Designing a minibinder against antitoxin ParD

ParD is the antitoxin of a bacterial toxin–antitoxin pair. The site addressed here comprised two of its helices, the loop between them and the C-terminal tail. Every structure and binding effect described below was computed, and none was measured.

Target sequence: MSTVRKTITLTDTQDAWIRAQVASGGYTNDSEYVRHLIRQEQEKLSLLRAAIDDGLASGVSSRSLDEIWHEVESRYRVADE

Starting binder, 88 residues: GKPKSYAELLAKMKEILSIFIEIAKERGNKEAEEAGKELLEALERALSKGKSPREARKEVRKALSAAEKYKHFAQIVLREFLKFLELV

In silico complex, binder last:
Amino acid sequence: MSTVRKTITLTDTQDAWIRAQVASGGYTNDSEYVRHLIRQEQEKLSLLRAAIDDGLASGVSSRSLDEIWHEVESRYRVADE
Amino acid sequence: GKPKSYAELLAKMKEILSIFIEIAKERGNKEAEEAGKELLEALERALSKGKSPREARKEVRKALSAAEKYKHFAQIVLREFLKFLELV
């Protein structure tokens, strides 16, 4: 395994957020916290990809697409405007 | 975060759909890839500049009706989208 060094530009708000998390959390430094965030995002995507793979291997549900979408809309009350 | 508008809700669904299409390509599943692309085009129409939330909802209902011909794949996208929303 090799590591790479990157220079990135952050907004003042993003920098302040990271510093606060490091100061109050269990992270040694900014880089460790950023790596944690990246790992969390990778894990979320890995779980989603696995679920889609499982779905492609499975059978068809009896629920209509409209019923599923209605559940989406009802759970997340968004303006109809 | 959780979607604050219908447009944000649809944008989140496009994110899931893009991943679905990518996986379909990786697995060589041409039928799923084409179904995903048709859904993506429909979502892009629903998100087109100048559409009201009411017009966007109408476009989505039309897209879901048309998607019944590839229900298996559309269901996967919708179910995983529901699960994804529970995490945010």
């Amino acid at each position: 395994m090799s590591t790479v060094r990157k220079t990135i530009t952050l907004t003042d708000t993003q920098d302040a957020w990271i510093r606060a998390q490091v100061a109050s959390g269990g992270y040694t430094n900014d880089s460790e916290y950023v790596r944690h965030l990246i790992r969390q995002e990778q894990e979320k995507l890995s779980l989603l990809r696995a679920a889609i793979d499982d779905g492609l291997a499975s059978g068809v549900s009896s629920r209509s697409l409209d019923e599923i979408w209605h559940e989406v809309e009802s759970r997340y009350r968004v303006a109809d405007e | 975060g959780k979607p604050k508008s219908y447009a944000e809700l649809l944008a989140k669904m496009k994110e899931i759909l893009s991943i679905f299409i990518e996986i379909a390509k990786e697995r060589g599943n041409k039928e799923a890839e084409e179904a995903g692309k048709e859904l993506l085009e429909a979502l892009e129409r629903a998100l087109s500049k100048g559409k009201s939330p009411r017009e966007a909802r109408k476009e989505v209902r039309k897209a879901l009706s048309a998607a019944e011909k590839y229900k298996h794949f559309a269901q996967i996208v919708l179910r995983e989208f529901l699960k994804f929303l529970e995490l945010v």

The first target helix in the site offered hydrophobic L48, I52 and L56 beside charged R49 and D53. The loop exposed backbone groups from S58 to R63, and the second helix presented L65, I68, W69 and V72 ahead of a tail ending in acidic D80 and E81. The binder met these surfaces with helices 1, 3 and 4. Each step was made on the working design, the best sequence up to that point, and compared with it.

Step 1. Y6R/F81W/L82H in the binder weakened predicted binding and was not kept. Binder Y6, in helix 1, had packed against and hydrogen-bonded to target W69 and E73, and also touched V78. In helix 4, F81 had covered target W69 and V72, and L82 had met target E71 and V72. The variant could not be placed reliably, so its contacts were unknown. Adding charge, bulk and polarity around one largely hydrophobic patch may have spoiled the fit, but no single substitution could be blamed.

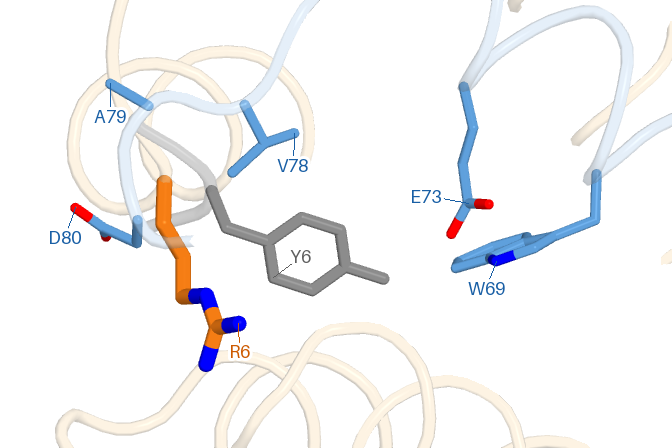
Y6R near target W69, E73 and V78, with the old side chain in gray, the new one in orange and target residues in blue. Dashes in these pictures mark polar contacts in a single prediction; the description keeps to bonds found in a majority of the models.

Step 2. Benchmarked against the working design, the P53K/H72V variant ranked lower for predicted binding and was dropped. Binder P53, in helix 3, had rested against target D80. H72, in helix 4, had hydrogen-bonded to the backbone of target S58 and lain against G59 and V60. No dependable model of the new complex emerged. A valine side chain cannot make that hydrogen bond, which offered one possible cause, although the proline replacement may also have mattered.

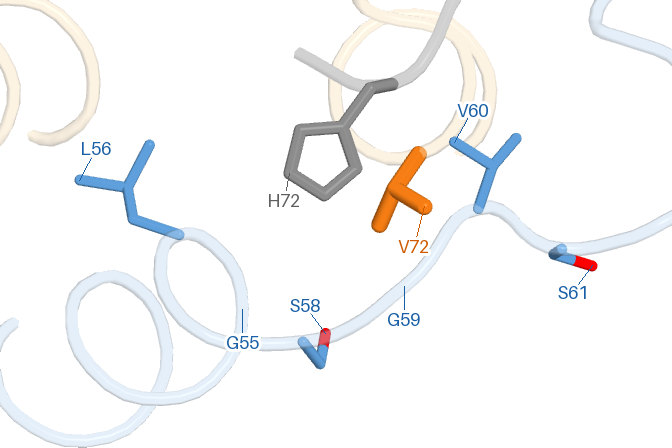
H72V near target S58, G59 and V60, with the variant superimposed on the earlier design's pose.

Step 3. Where R79E was made, the binder's predicted affinity slipped, so arginine stayed. This helix 4 residue had only grazed target S58, S61 and I68, yet the variant had no well-defined position on the target. Such light contacts did not explain the loss, though the charge reversal may have been unsuitable here.

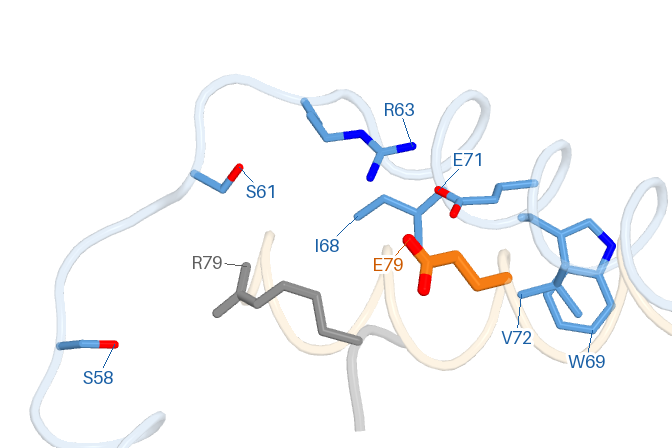
R79E near target S58, S61, I68 and E71, with the variant superimposed on the earlier design's pose.

Step 4. I16P/L64I/E68D was predicted to be unfavorable for binding and was discarded. Binder P16 still touched target L48. In helix 3, I64 kept target W69 and added L65, while the shorter D68 nearly lost its contact with target L65. Elsewhere, binder L9 left target W69, and binder E15 approached the like-charged target E41. Proline interrupts helical hydrogen bonding, so strain in helix 1 was a plausible cause, but it was not tested alone.

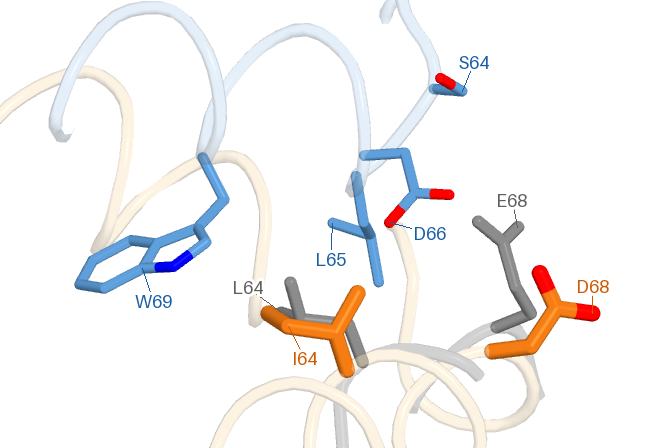
L64I and E68D beside target L65 and W69.

Step 5. The takeaway for Y6T/N29D was that predicted binding deteriorated, and neither substitution was kept. Binder T6 retained none of tyrosine's contacts with target W69, E73 and V78, and loop residue 29 lost its faint touch on target L56. The binder shifted, separating its K2 from target Y76 and its L9 from target W69 and V72. Threonine was probably too short to stand in for the aromatic ring, though the added charge at 29 could have contributed.

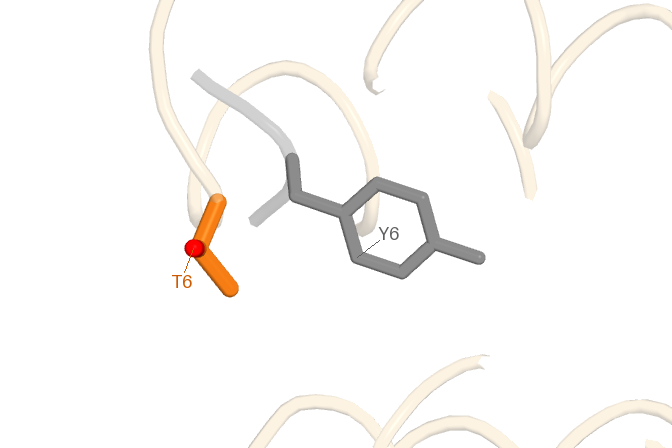
Y6T, with the old binder superimposed on the new pose and no target residue near enough to be drawn.

Step 6. The I16V/E22K/E80S variant, set against the working design, was a stronger predicted binder and replaced it. In helix 1, V16 lost steady contact with target L48, and K22 turned a salt bridge with target R49 into a pairing of like charges. In helix 4, S80 only brushed target L48, A51 and I52, whereas glutamate had packed against the first two. Binder I19 gained target L45 and binder Q75 gained target I68, while binder F20 lost target L56. The contacts at the substituted positions did not explain the gain. Removing a carboxylate from a hydrophobic surface may have outweighed the losses, but the three effects were not separated.

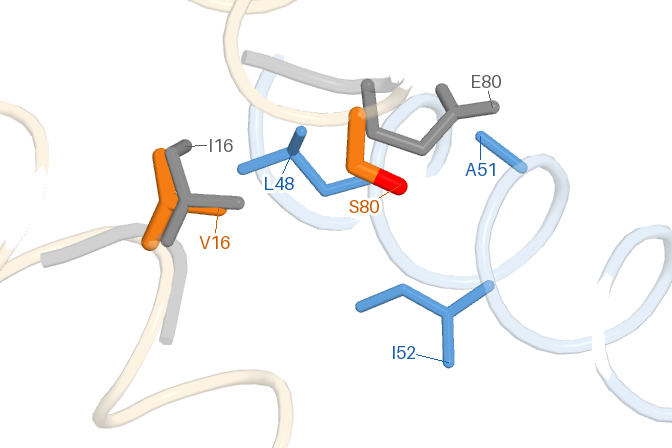
E80S and I16V near target L48, A51 and I52.

Step 7. Q75E/F81Q in the binder weakened modelled binding and was not carried forward. Binder Q75, in helix 4, had hydrogen-bonded to the backbone of target S61 and R63. Glutamate bonded only to S61 and no longer packed against target L65. Binder Q81 kept target V72 but lost W69. Either a charge beside the loop backbone or the loss of aromatic packing could have been responsible, and new bonds from binder K71 to the loop did not rescue the variant.

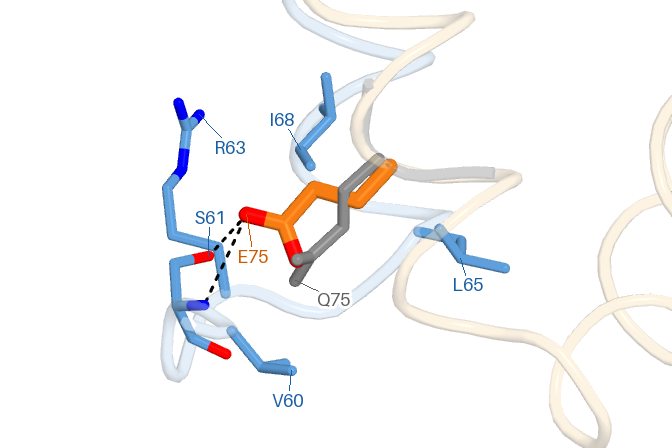
Q75E beside target S61, R63, L65 and I68.

Step 8. Benchmarked against the working design, I76V/V88I ranked higher for predicted binding, and both substitutions were kept. Binder V76, in helix 4, met target I52, G55 and L56 just as isoleucine had, and binder H72 gained contact with target L56. The binder's terminal residue 88 made no lasting target contact in either form. The smaller valine may have let the helices settle together more comfortably, although a contribution from V88I could not be excluded.

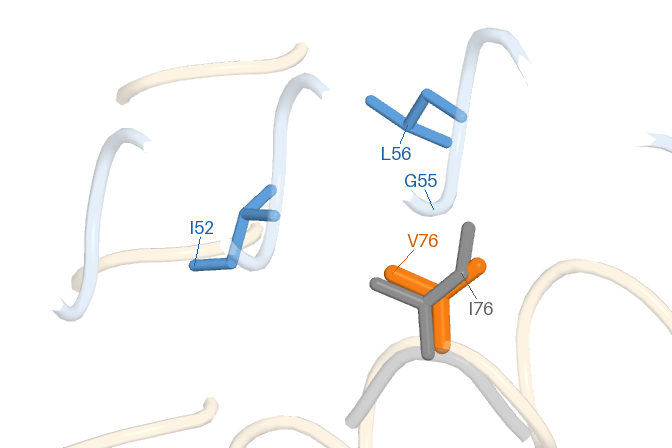
I76V against target I52, G55 and L56.

Step 9. Where S5H/L85V was made, computed affinity slipped, and the pair was dropped. Position 5, in the binder's N-terminal loop, only skimmed target V78 before and after. V85, in helix 4, still packed against target Y76 but lacked the backbone hydrogen bond seen with leucine. Binder Y6 and L9 gained target V78, while binder F81 lost target W69. Valine is shorter and less suited to helices than leucine, and may have unsettled this end of helix 4.

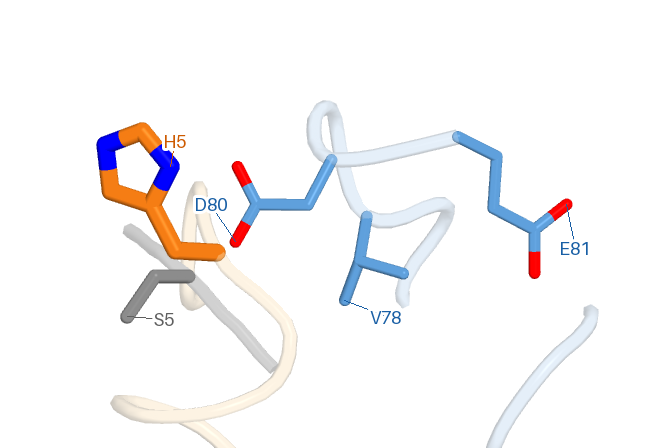
S5H near target V78, D80 and E81.

Step 10. S5H/K71Y/F84Q was unfavorable for predicted binding and was set aside. Binder H5 had no stable target contact. In helix 4, Y71 preserved lysine's packing against target V60 and L65 and added hydrogen bonds to the backbone of S61 and R63, while binder Q75 lost target L65. Binder Q84 still met target L48, but with a polar amide in place of a hydrophobic ring. That poorer match, or crowding at the loop, may have caused the decline.

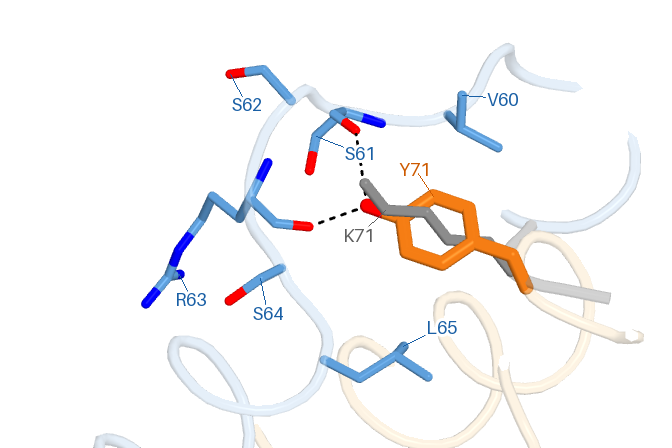
K71Y beside target V60, S61, R63 and L65.

Step 11. For A32L/K71Q/E86K, the takeaway was that modelled binding deteriorated, so the working design stood. Binder L32, in helix 2, made only glancing contact with target I52 and L56, and binder Q71 largely withdrew from target V60 and L65. In helix 4, K86 replaced a salt bridge to target R75 with a neighboring positive charge. Lost packing and repulsion were both plausible costs, despite a new salt bridge between binder K83 and target D54.

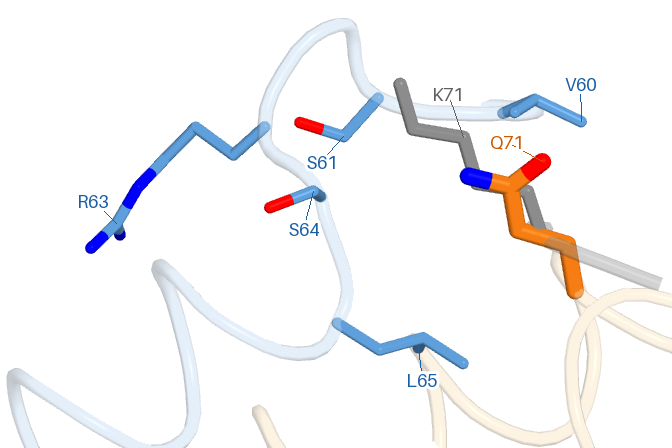
K71Q near target V60 and L65.

Step 12. The L9R variant, set against the working design, was predicted to be a stronger binder and took its place. Leucine, in helix 1, had packed against target W69 and V72. Arginine instead lay along target E73 and V78, hydrogen-bonded to the backbone of Y76 and formed a salt bridge with E81. Binder Y6 gained target V78 while giving up W69 and its hydrogen bond to E73. A long, positively charged side chain appeared to suit the acidic tail, providing both packing and polar bonds.

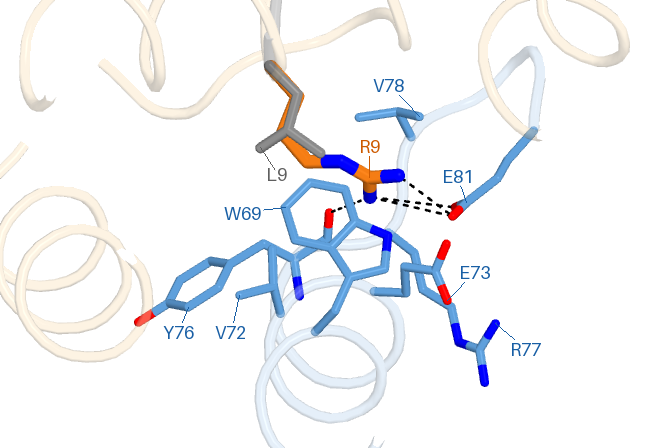
L9R among target W69, V72, E73, Y76, V78 and E81.

Step 13. Q75N in the binder greatly weakened predicted binding and was rejected. One methylene shorter than glutamine, asparagine kept the bond to the target R63 backbone and the contact with I68, but lost S61 and L65. Farther away, binder R9 lost its salt bridge to target E81, and binder Y6 and P53 lost contacts with target D80. The shorter amide may have held the loop in a geometry that disturbed the rest of the interface.

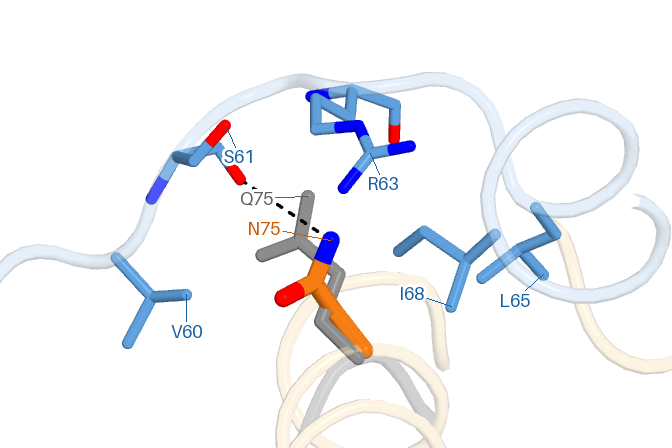
Q75N beside target S61, R63, L65 and I68.

Step 14. Benchmarked against the working design, Q75S ranked about equally for predicted binding, and glutamine was retained. Serine made none of glutamine's hydrogen bonds and only brushed target S61, L65 and I68. Binder K71 and H72 lost some contacts, but binder K4, V16 and E68 gained target A79, L48 and L65, respectively, perhaps in compensation. Glutamine's bonds therefore seemed dispensable, suggesting that asparagine had suffered from an awkward fit more than from missing bonds.

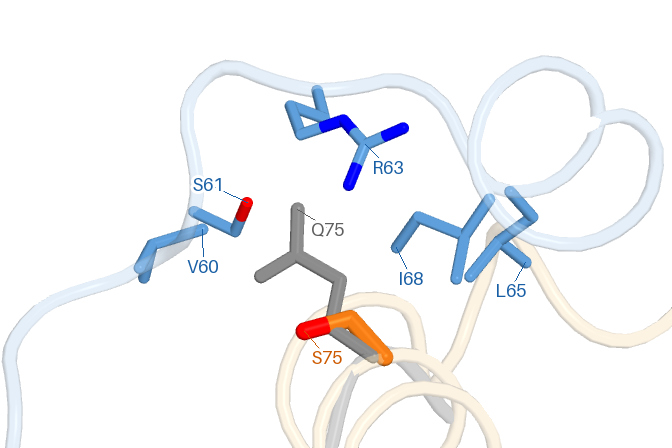
Q75S near target S61, R63, L65 and I68.

Step 15. Where K71Y was made alone, predicted affinity fell sharply, and lysine stayed. Tyrosine again packed against target V60 and L65 and added hydrogen bonds to the backbone of S61 and R63. These contacts did not account for the large loss. The missing positive charge or the rigid ring may have been costly, here and possibly in step 10.

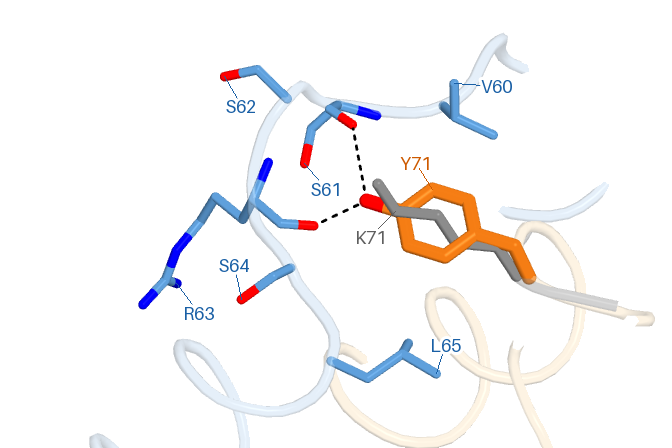
K71Y beside target V60, S61, R63 and L65.

Step 16. A74S was strongly unfavorable for predicted binding and was not kept. Both alanine and serine at this helix 4 position packed against target L65. Although some contacts formed elsewhere, binder K71 lost target L65, binder H72 lost its bond to the target S58 backbone, and binder L82 lost target Y76. A hydroxyl pressed against leucine probably gave up water without finding a good partner, and serine also favors helices less than alanine does.

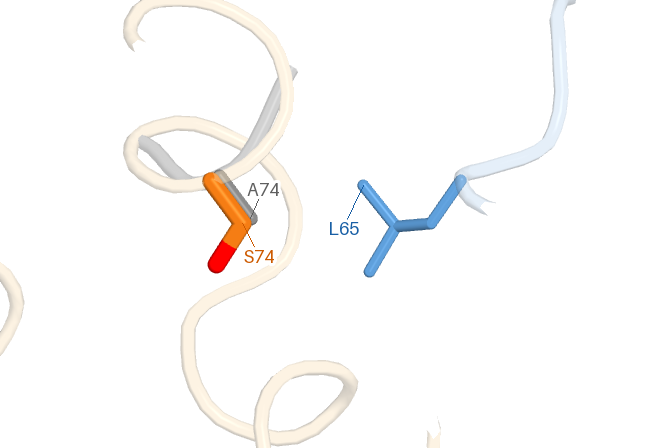
A74S against target L65.

The best design overall came from step 12. It carried L9R/I16V/E22K/I76V/E80S/V88I, ranked far above the starting binder for predicted binding, and had a confidently modelled interface.

Final binder: GKPKSYAERLAKMKEVLSIFIKIAKERGNKEAEEAGKELLEALERALSKGKSPREARKEVRKALSAAEKYKHFAQVVLRSFLKFLELI

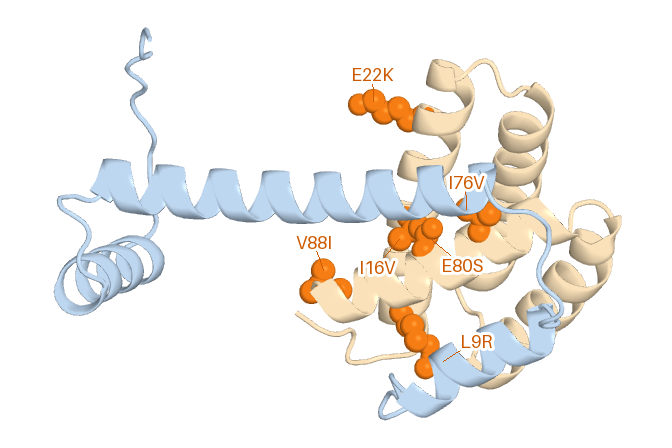
The whole final complex, with the target in pale blue, the binder in pale orange and side chains that differ from the start as orange spheres.

The predictions favored a hydrophobic face against both target helices. Binder L10, M13, V60, L64, L78 and F81 surrounded target W69, while binder I19, F20, I23, F73, V76 and F84 covered the strip formed by target L48, I52 and L56. At the acidic tail they favored a long, positive side chain at binder position 9, the only gain traced to a single substitution. Smaller residues at binder 16, 76 and 80 were favored only as parts of combinations.

Near the target loop, the predictions favored lysine at binder 71, a small nonpolar alanine at 74, glutamine or serine at 75, and arginine over glutamate at 79. The clearest substitutions to avoid were K71Y, A74S and Q75N, the first despite its extra hydrogen bonds. With less certainty, because they were tested in groups, the predictions also argued against proline within helix 1, replacing binder Y6, H72 or L85, putting polar residues at 81, 82 or 84, and reversing the charge at 86.